# Designing a minibinder for chloramphenicol phosphotransferase

Our target is chloramphenicol phosphotransferase from Pseudomonadota.

Here is its sequence: MNGNVIILNGASSAGKTTLSRCLQSTFSEVYLVCSLDAFWNMTPYDIPAGSKNFPNMKLALAKSVKALAETGHNVIVDIVFCGEKTYREMTSELSQLNLTLVKVECSLEELEKRELARGNRKVGLASSQYESVHRGVLYDLTVNTEKYSPEQCAQAILDSMD

And here is the starting minibinder: QELTPEEHRAAQRDAFIDRFLDAVDAQKAKTEDPEENIIENLVKIFAEENGLDEDSVESVVFMS

Here is the predicted structure of the unmutated complex.
């Protein structure tokens, strides 16, 4: 019996990590979290960012999620799409599974406030992603982390899955 | 003081993003083009100038 897959797609700082943890607490069944950051943390620290090893991290994530689901594990995927390109890659790998694709929405103004509060780099990454992250993506539902609490967003996702 | 492997990776990624965003800001000062078009072109230019693969640059810019 295959596990369920939930993909959380949204810009950097949209609240996907907090929502992932809240989803884990909300479901009675165990859900694993797979994030792109965890895959990048496997690389040697002295490999330059943007090296050729990066192109396969999203595909590697997709194939790993597939393997987890096919062995009966429920999975939450925390990712930022490069629009339709990433959407097609993910859905091609996961097409035989019970997939729920969630748009994690937050206004650009709020995203930039959250970036500033983190203070680890200049503001602007979310702006760079904002117009393309959702382009060409077909979602099962949208949640808004600016308007609703993580618990409300998690409950909406659970309710959509029946 | 020496960074842990995780801190070093985070610092590398943040520095890369800062350089990319500086290039975006510089280009926005030169043109009225929509930011999305600026980003798409800069992914290509930034990859070429740094001897990187375009998909690799894109992967860093669109990370979680």
């Amino acid at each position: 019996m295959n596990g369920n897959v939930i993909i959380l797609n949204g810009a950097s700082s949209a609240g996907k990590t907090t929502l992932s943890r809240c989803l884990q607490s909300t479901f009675s069944e165990v859900y694993l979290v797979c994030s792109l950051d965890a895959f990048w943390n496997m690389t040697p620290y002295d490999i330059p960012a943007g090296s050729k090893n990066f192109p396969n991290m999203k595909l590697a994530l997709a194939k790993s999620v597939k393997a987890l689901a096919e062995t009966g594990h429920n999975v939450i995927v925390d990712i930022v799409f490069c629009g339709e390109k990433t959407y097609r890659e993910m859905t091609s790998e996961l097409s035989q599974l019970n997939l729920t694709l969630v748009k994690v929405e937050c206004s650009l103004e709020e995203l930039e406030k959250r970036e500033l509060a983190r203070g680890n780099r200049k503001v602007g990454l979310a702006s760079s992603q904002y117009e393309s992250v959702h382009r060409g993506v077909l979602y099962d539902l949208t949640v808004n982390t600016e308007k609703y609490s993580p618990e409300q967003c998690a409950q909406a996702i659970l309710d959509s899955m029946d | 003081q020496e960074l842990t492997p995780e801190e070093h990776r985070a610092a590398q990624r943040d520095a890369f993003i800062d350089r990319f965003l500086d290039a975006v800001d510089a280009q926005k000062a030169k043109t009225e083009d929509p930011e999305e078009n600026i980003i798409e072109n800069l992914v290509k230019i930034f990859a070429e100038e740094n001897g990187l693969d375009e998909d690799s640059v894109e992967s860093v810019v669109f990370m979680s």

Every structure and every change in binding that follows is a computed prediction, with nothing measured.

## Helix 1 and the loop that follows

We begin with D14N+D18N, in the binder's first helix. D14 hydrogen-bonds to the target's N120 and forms a salt bridge with its R121. D18 rests against that arginine and hydrogen-bonds to the backbone of target K122. The predicted effect on binding is about nil, so the starting design remains our template, the best so far. The salt bridge goes, but N14 hydrogen-bonds to N120 and R121, and N18 still reaches K122. Neutral amides seem able to stand in for these acids.

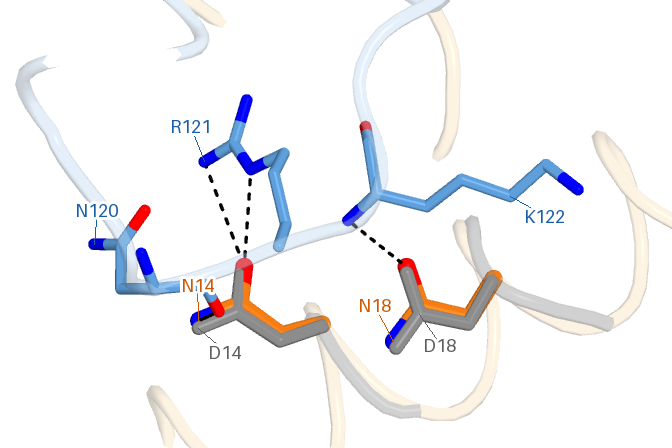
D14N+D18N beside target N120, R121 and K122, with old side chains gray, new ones orange and target residues blue. The close-ups each come from a single predicted structure, whose polar contacts are dashed; some don't hold up in repeat predictions, and the text doesn't count them.

Next comes I17M+V57R. I17, in helix 1, lies against the target's R121 and L125, while V57, in helix 3, only grazes target G50. Carrying these swaps, the modelled complex appears less stable than the template's. No reliable binding position emerges, so we cannot say which swap is responsible.

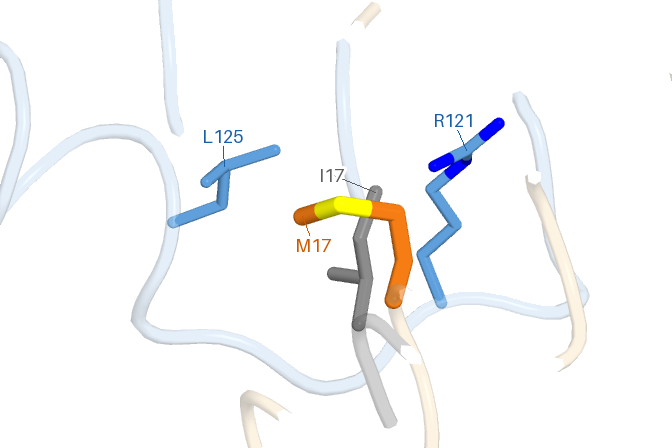
I17M with target R121 and L125.

Now E36A, in the loop after helix 1. This glutamate touches the target's E131 and forms a salt bridge with its R135. The computed binding outlook is strongly positive, and this design becomes the template. A36 makes no lasting contact, but the binder's R9 and Q12 both pick up target W40, and Q12 bonds to the backbone of target I47. Binder R13 and E35 lose polar contacts. Perhaps removing an acid next to E131 lets the binder settle more comfortably, outweighing the lost salt bridge.

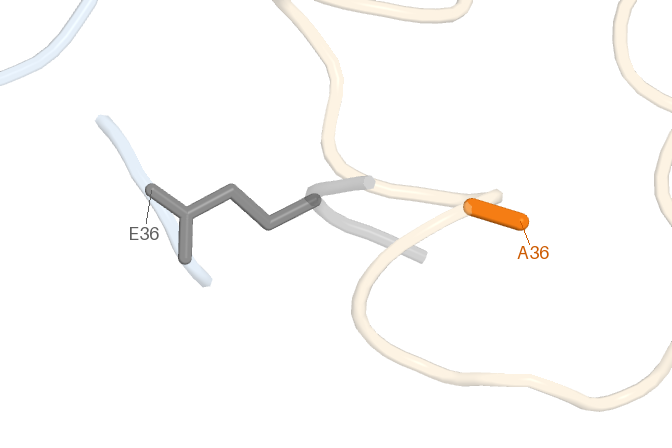
E36A, with the old binder laid onto the new pose and no target residue near enough to draw.

## The face of helix 1 and the neighboring helices

Take Q12V. In helix 1, Q12 leans on the target's W40 and hydrogen-bonds to the backbone of its Y45, I47 and A49. The Q12V variant is predicted to bind far worse. Valine touches only A49. Its short side chain cannot form hydrogen bonds, and in this template nothing seems to make up for them.

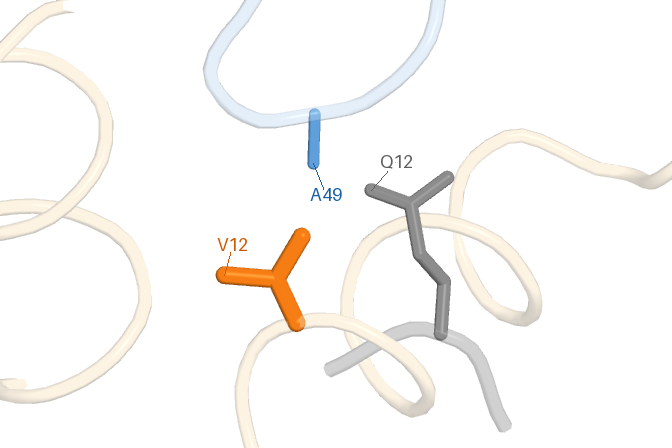
Q12V near target A49, with the old binder laid onto the new pose.

Q12L+S56I changes the same glutamine along with S56 in helix 3, which touches target G50 and hydrogen-bonds to the backbone of target S51. The predicted effect is unfavorable. L12 merely brushes the target's loop from Y45 to A49. I56 sits against target G50 and F54, while binder D53 loses its hold on G50 and K52. Both swaps give up hydrogen bonds, so either could be costly.

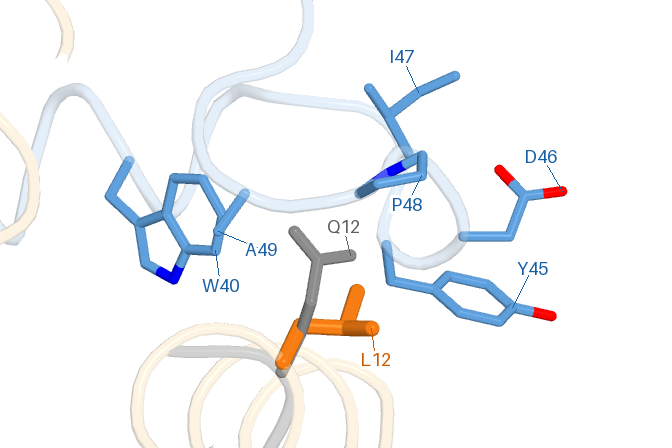
Q12L with target W40 and the loop from Y45 to A49.

P5A+V61Q reaches both ends of the binder. P5, in helix 1, just skims target Y45, and V61, in helix 3, hydrogen-bonds through its own backbone to target Q129. With this pair, the modelled complex looks far less stable. The binder's placement becomes uncertain, and the old contacts don't explain why.

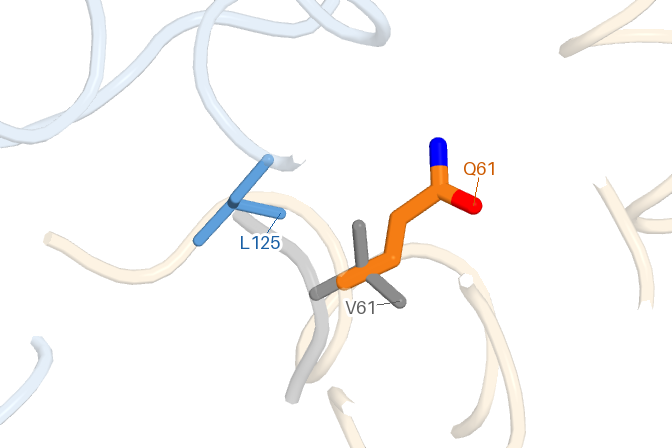
V61Q beside target L125.

Back in helix 1, consider L21K. The leucine nestles against the target's K122, G124 and L125. Here the computed outlook is strongly negative, and no dependable pose is found. A charge probably sits poorly on this largely nonpolar contact, and the target's own lysine may repel it.

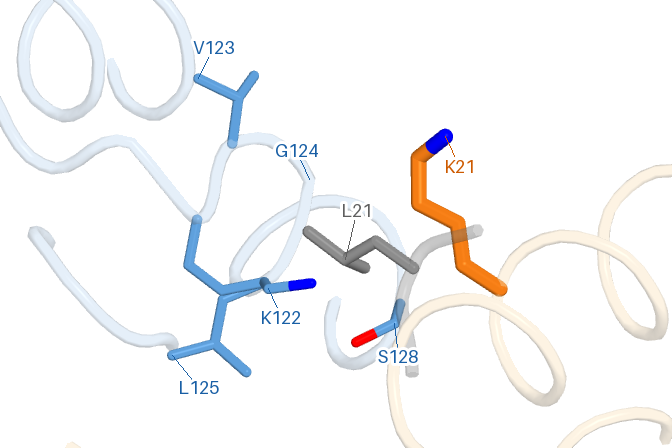
L21K with target K122 through L125, and S128.

Now Q12V+I39S. Q12 still has its contacts with target W40 and the nearby loop backbone, and I39, in helix 2, rests on target S128. This variant is expected to bind better, and it becomes the template. S39 hydrogen-bonds to the backbone of S128 and to target S132. V12 now lies against W40, as do binder R13 and V60. Remember that Q12V alone was strongly unfavorable on the same template, so adding I39S makes the difference. A small hydroxyl probably suits this serine-lined patch and may seat the binder so that valine fits, though we never see I39S by itself.

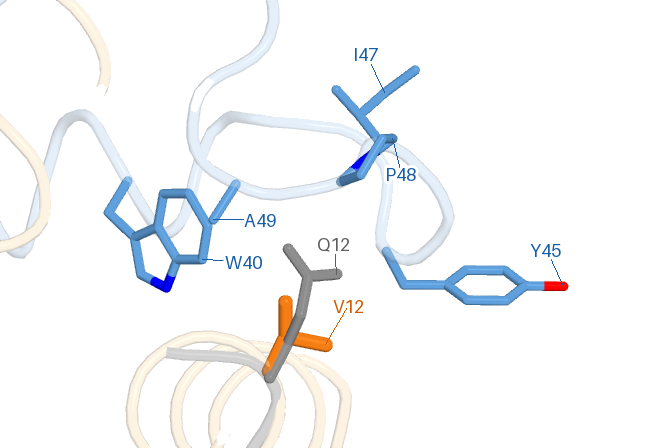
Q12V with target W40, Y45, I47, P48 and A49.

L21D puts an acid in place of the leucine that covers target K122, G124 and L125. The predicted effect is strongly unfavorable. D21 finds no stable partner, and binder D14 and D18 lose some packing too. Since both charges fare badly here, nonpolar packing is probably what this spot needs.

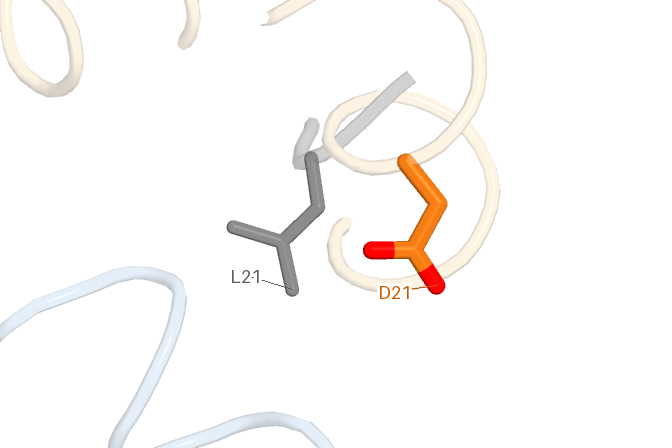
L21D, with the old binder laid onto the new pose and no target residue within drawing range.

## Polar positions in helices 2 and 3

We turn to D55A in helix 3. The aspartate touches the target's N56 and forms a salt bridge with its K85. With alanine there, the modelled complex appears about as stable as before, and we keep the template. A55 makes only glancing contact with target P55 and N56. The salt bridge seems to contribute little, as is common where water competes for the charges.

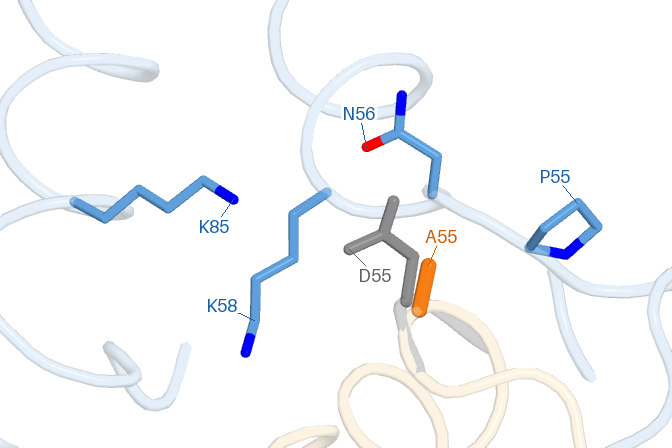
D55A with target P55, N56, K58 and K85.

Then E40N, in helix 2, where the binder's glutamate lies against target C82 and pairs with target R135. The computed outlook is negative. Asparagine loses the salt bridge and hardly reaches C82. The glutamate's length, its charge or both probably matter here.

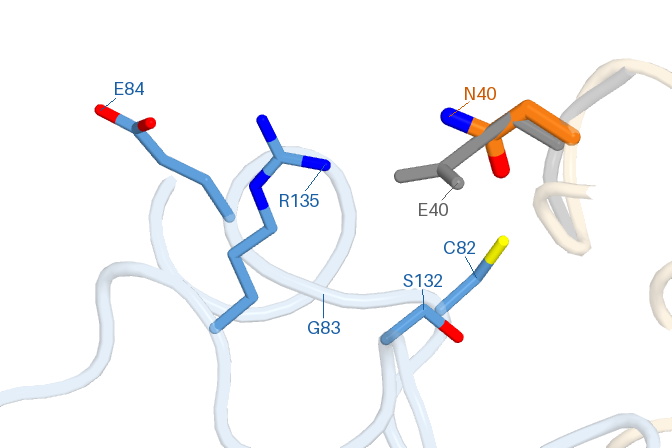
E40N with target C82, G83, E84, S132 and R135.

In N41G+D55W, the binder's N41, in helix 2, has no regular contact to lose, while D55 has its contacts with target N56 and K85. This variant is predicted to bind worse. G41 still touches nothing consistently, and W55 lies against N56 and K85. The lost salt bridge is an unlikely culprit, since alanine was tolerated. Glycine may loosen the helix, or tryptophan may be too bulky.

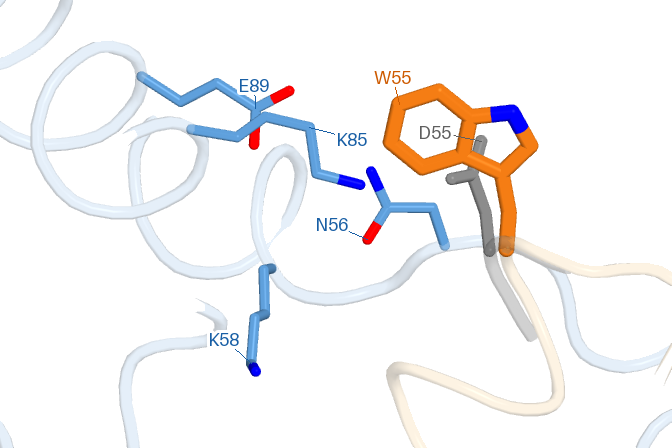
D55W with target N56, K58, K85 and E89.

## Around the binder's tail, and across to helix 1

L52S+F62Y changes a loop leucine that touches target G50, and a tail phenylalanine that sits against target V80, F81, C82 and Q129. The predicted effect is unfavorable. S52 still meets G50. Y62 gains a hydrogen bond to the backbone of target S128 but loses F81, and binder E40 loses its salt bridge. The added hydroxyl may shift the ring, although L52S could share the cost.

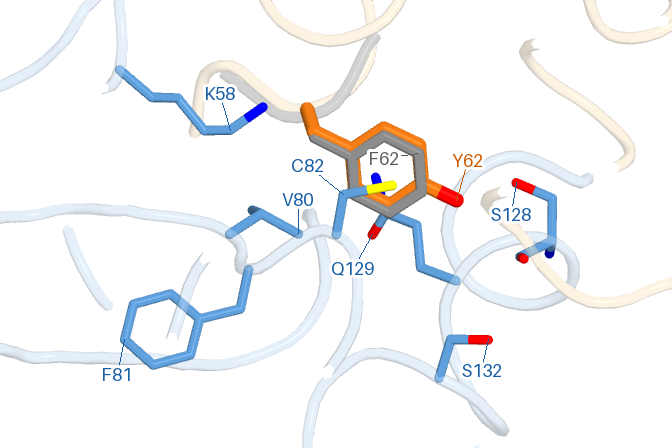
F62Y with target K58, V80, F81, C82, S128, Q129 and S132.

F62L changes only that phenylalanine, with its contacts to target V80, F81, C82 and Q129. Carrying leucine, the modelled complex appears less stable. L62 keeps V80 and C82 and picks up target K58, but loses F81 and Q129. Binder S39 also loses its hydrogen bonds. Being hydrophobic is apparently not enough, and the ring's size and shape likely count.

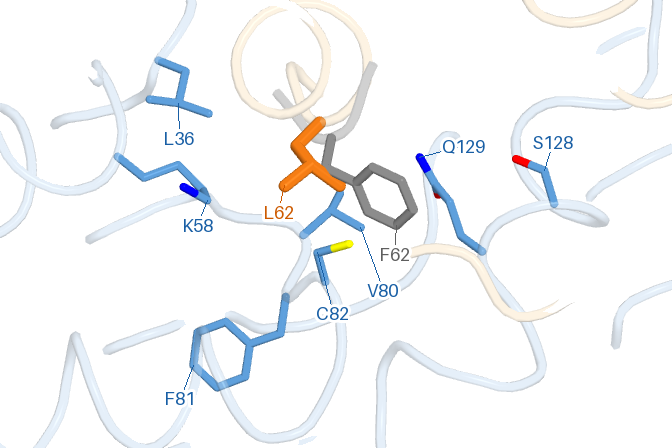
F62L with target L36, K58, V80, F81, C82, S128 and Q129.

Now D18N on its own, where the helix 1 aspartate touches target R121 and bonds to the backbone of target K122. The computed outlook is neutral, and the template stands. Asparagine preserves both contacts, suggesting that this position can do without its charge.

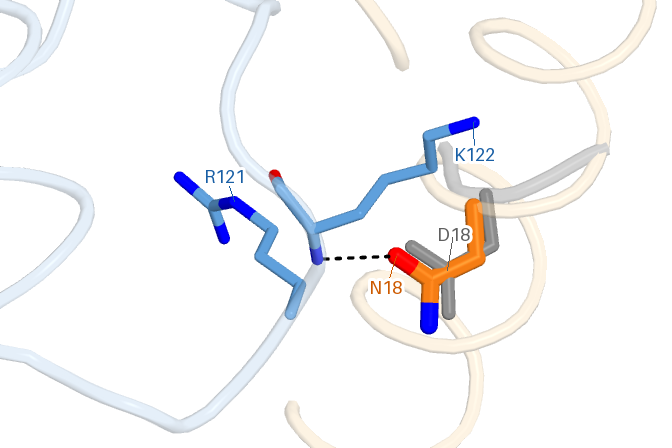
D18N with target R121 and K122.

S39I+S59L replaces two serines. S39 hydrogen-bonds to target S128 and S132, and S59, in helix 3, touches target M57 and bonds to its backbone. The variant is expected to bind worse. I39 simply rests on S128. L59 reaches target L36, W40 and M57, but binder R9 loses bonds to the target's Y45 and I47. The added packing apparently fails to repay the lost hydrogen bonds, though we cannot separate the swaps.

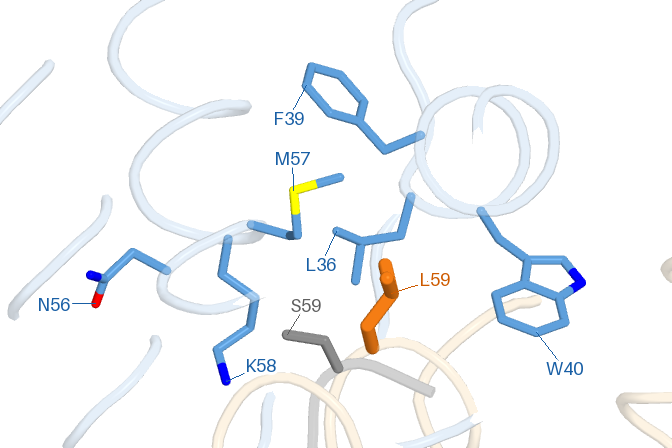
S59L with target L36, F39, W40, N56, M57 and K58.

Consider V61R, at the valine whose backbone bonds to target Q129. The predicted effect is strongly unfavorable, and the binder has no convincing placement. A backbone bond alone doesn't explain this. Since the design containing V61Q also fared badly, a long polar side chain may simply not fit here.

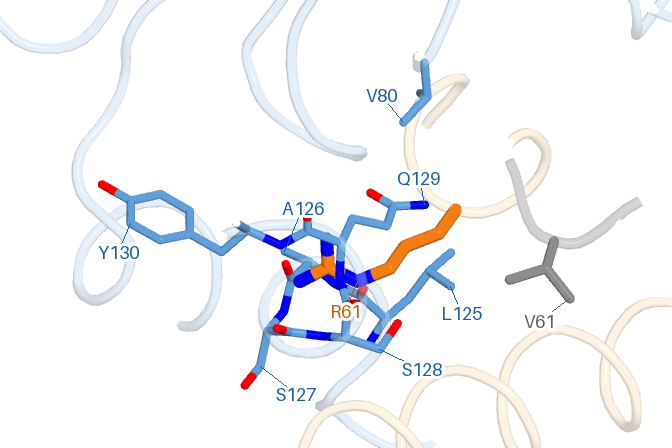
V61R with target V80 and L125 through Y130, the variant laid onto the earlier design's pose.

In R9Y+F62V, the helix 1 arginine lies along target W40, P44 and Y45, and hydrogen-bonds to W40, T43 and the loop backbone at P44, Y45 and I47. F62 sits against target V80, F81, C82 and Q129. With both swaps, the modelled complex appears far less stable. Y9 only rests on target W40 and N41, and V62 keeps just V80 and C82. Losing the arginine's network and shrinking the ring could both contribute.

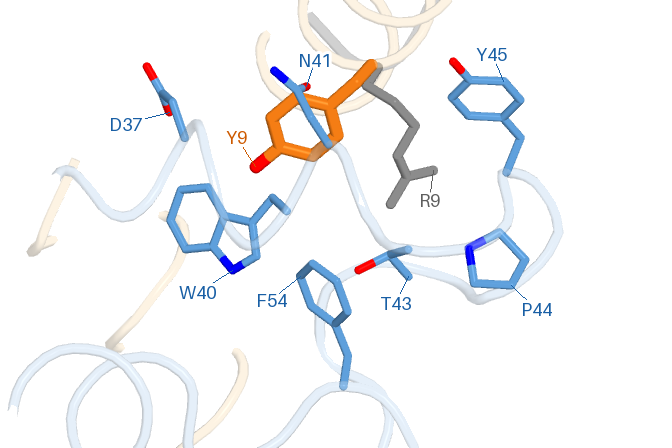
R9Y with target D37, W40, N41, T43, P44, Y45 and F54.

## The whole interface

The best design carries Q12V+E36A+I39S. It has a confidently modelled interface and is predicted to bind far better than the start.

Here is its sequence: QELTPEEHRAAVRDAFIDRFLDAVDAQKAKTEDPEANISENLVKIFAEENGLDEDSVESVVFMS

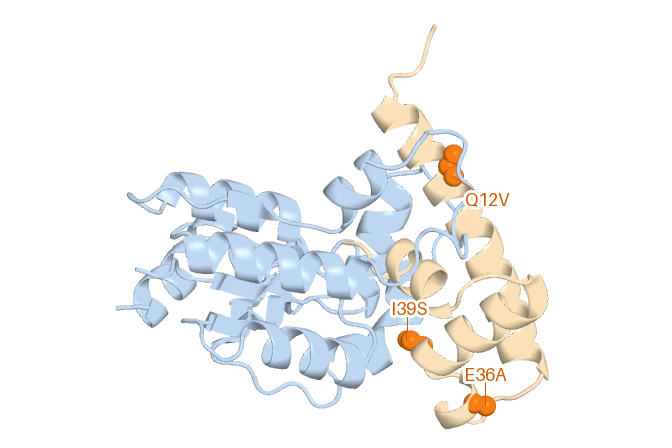
The final complex, with the target pale blue, the binder pale orange and the side chains changed from the start as orange spheres.

So what does this target want? The predictions favor nonpolar packing from leucine at binder position 21 against target L125, and from phenylalanine at 62 against the target's V80 to C82. They favor compact valine at 61 and glutamate at 40, reaching target R135. At 36 they prefer alanine to glutamate. At 39 they favor a small hydrogen-bonding serine facing target S128 and S132, paired with valine at 12 against target W40. Arginine at 9 grips the target's loop backbone and looks worth keeping, though it was never changed alone.

The acids at binder positions 14, 18 and 55 look dispensable. The predictions discourage a charge at 21, a long polar side chain at 61, a smaller residue at 62, and a nonpolar residue at 12 without the serine at 39.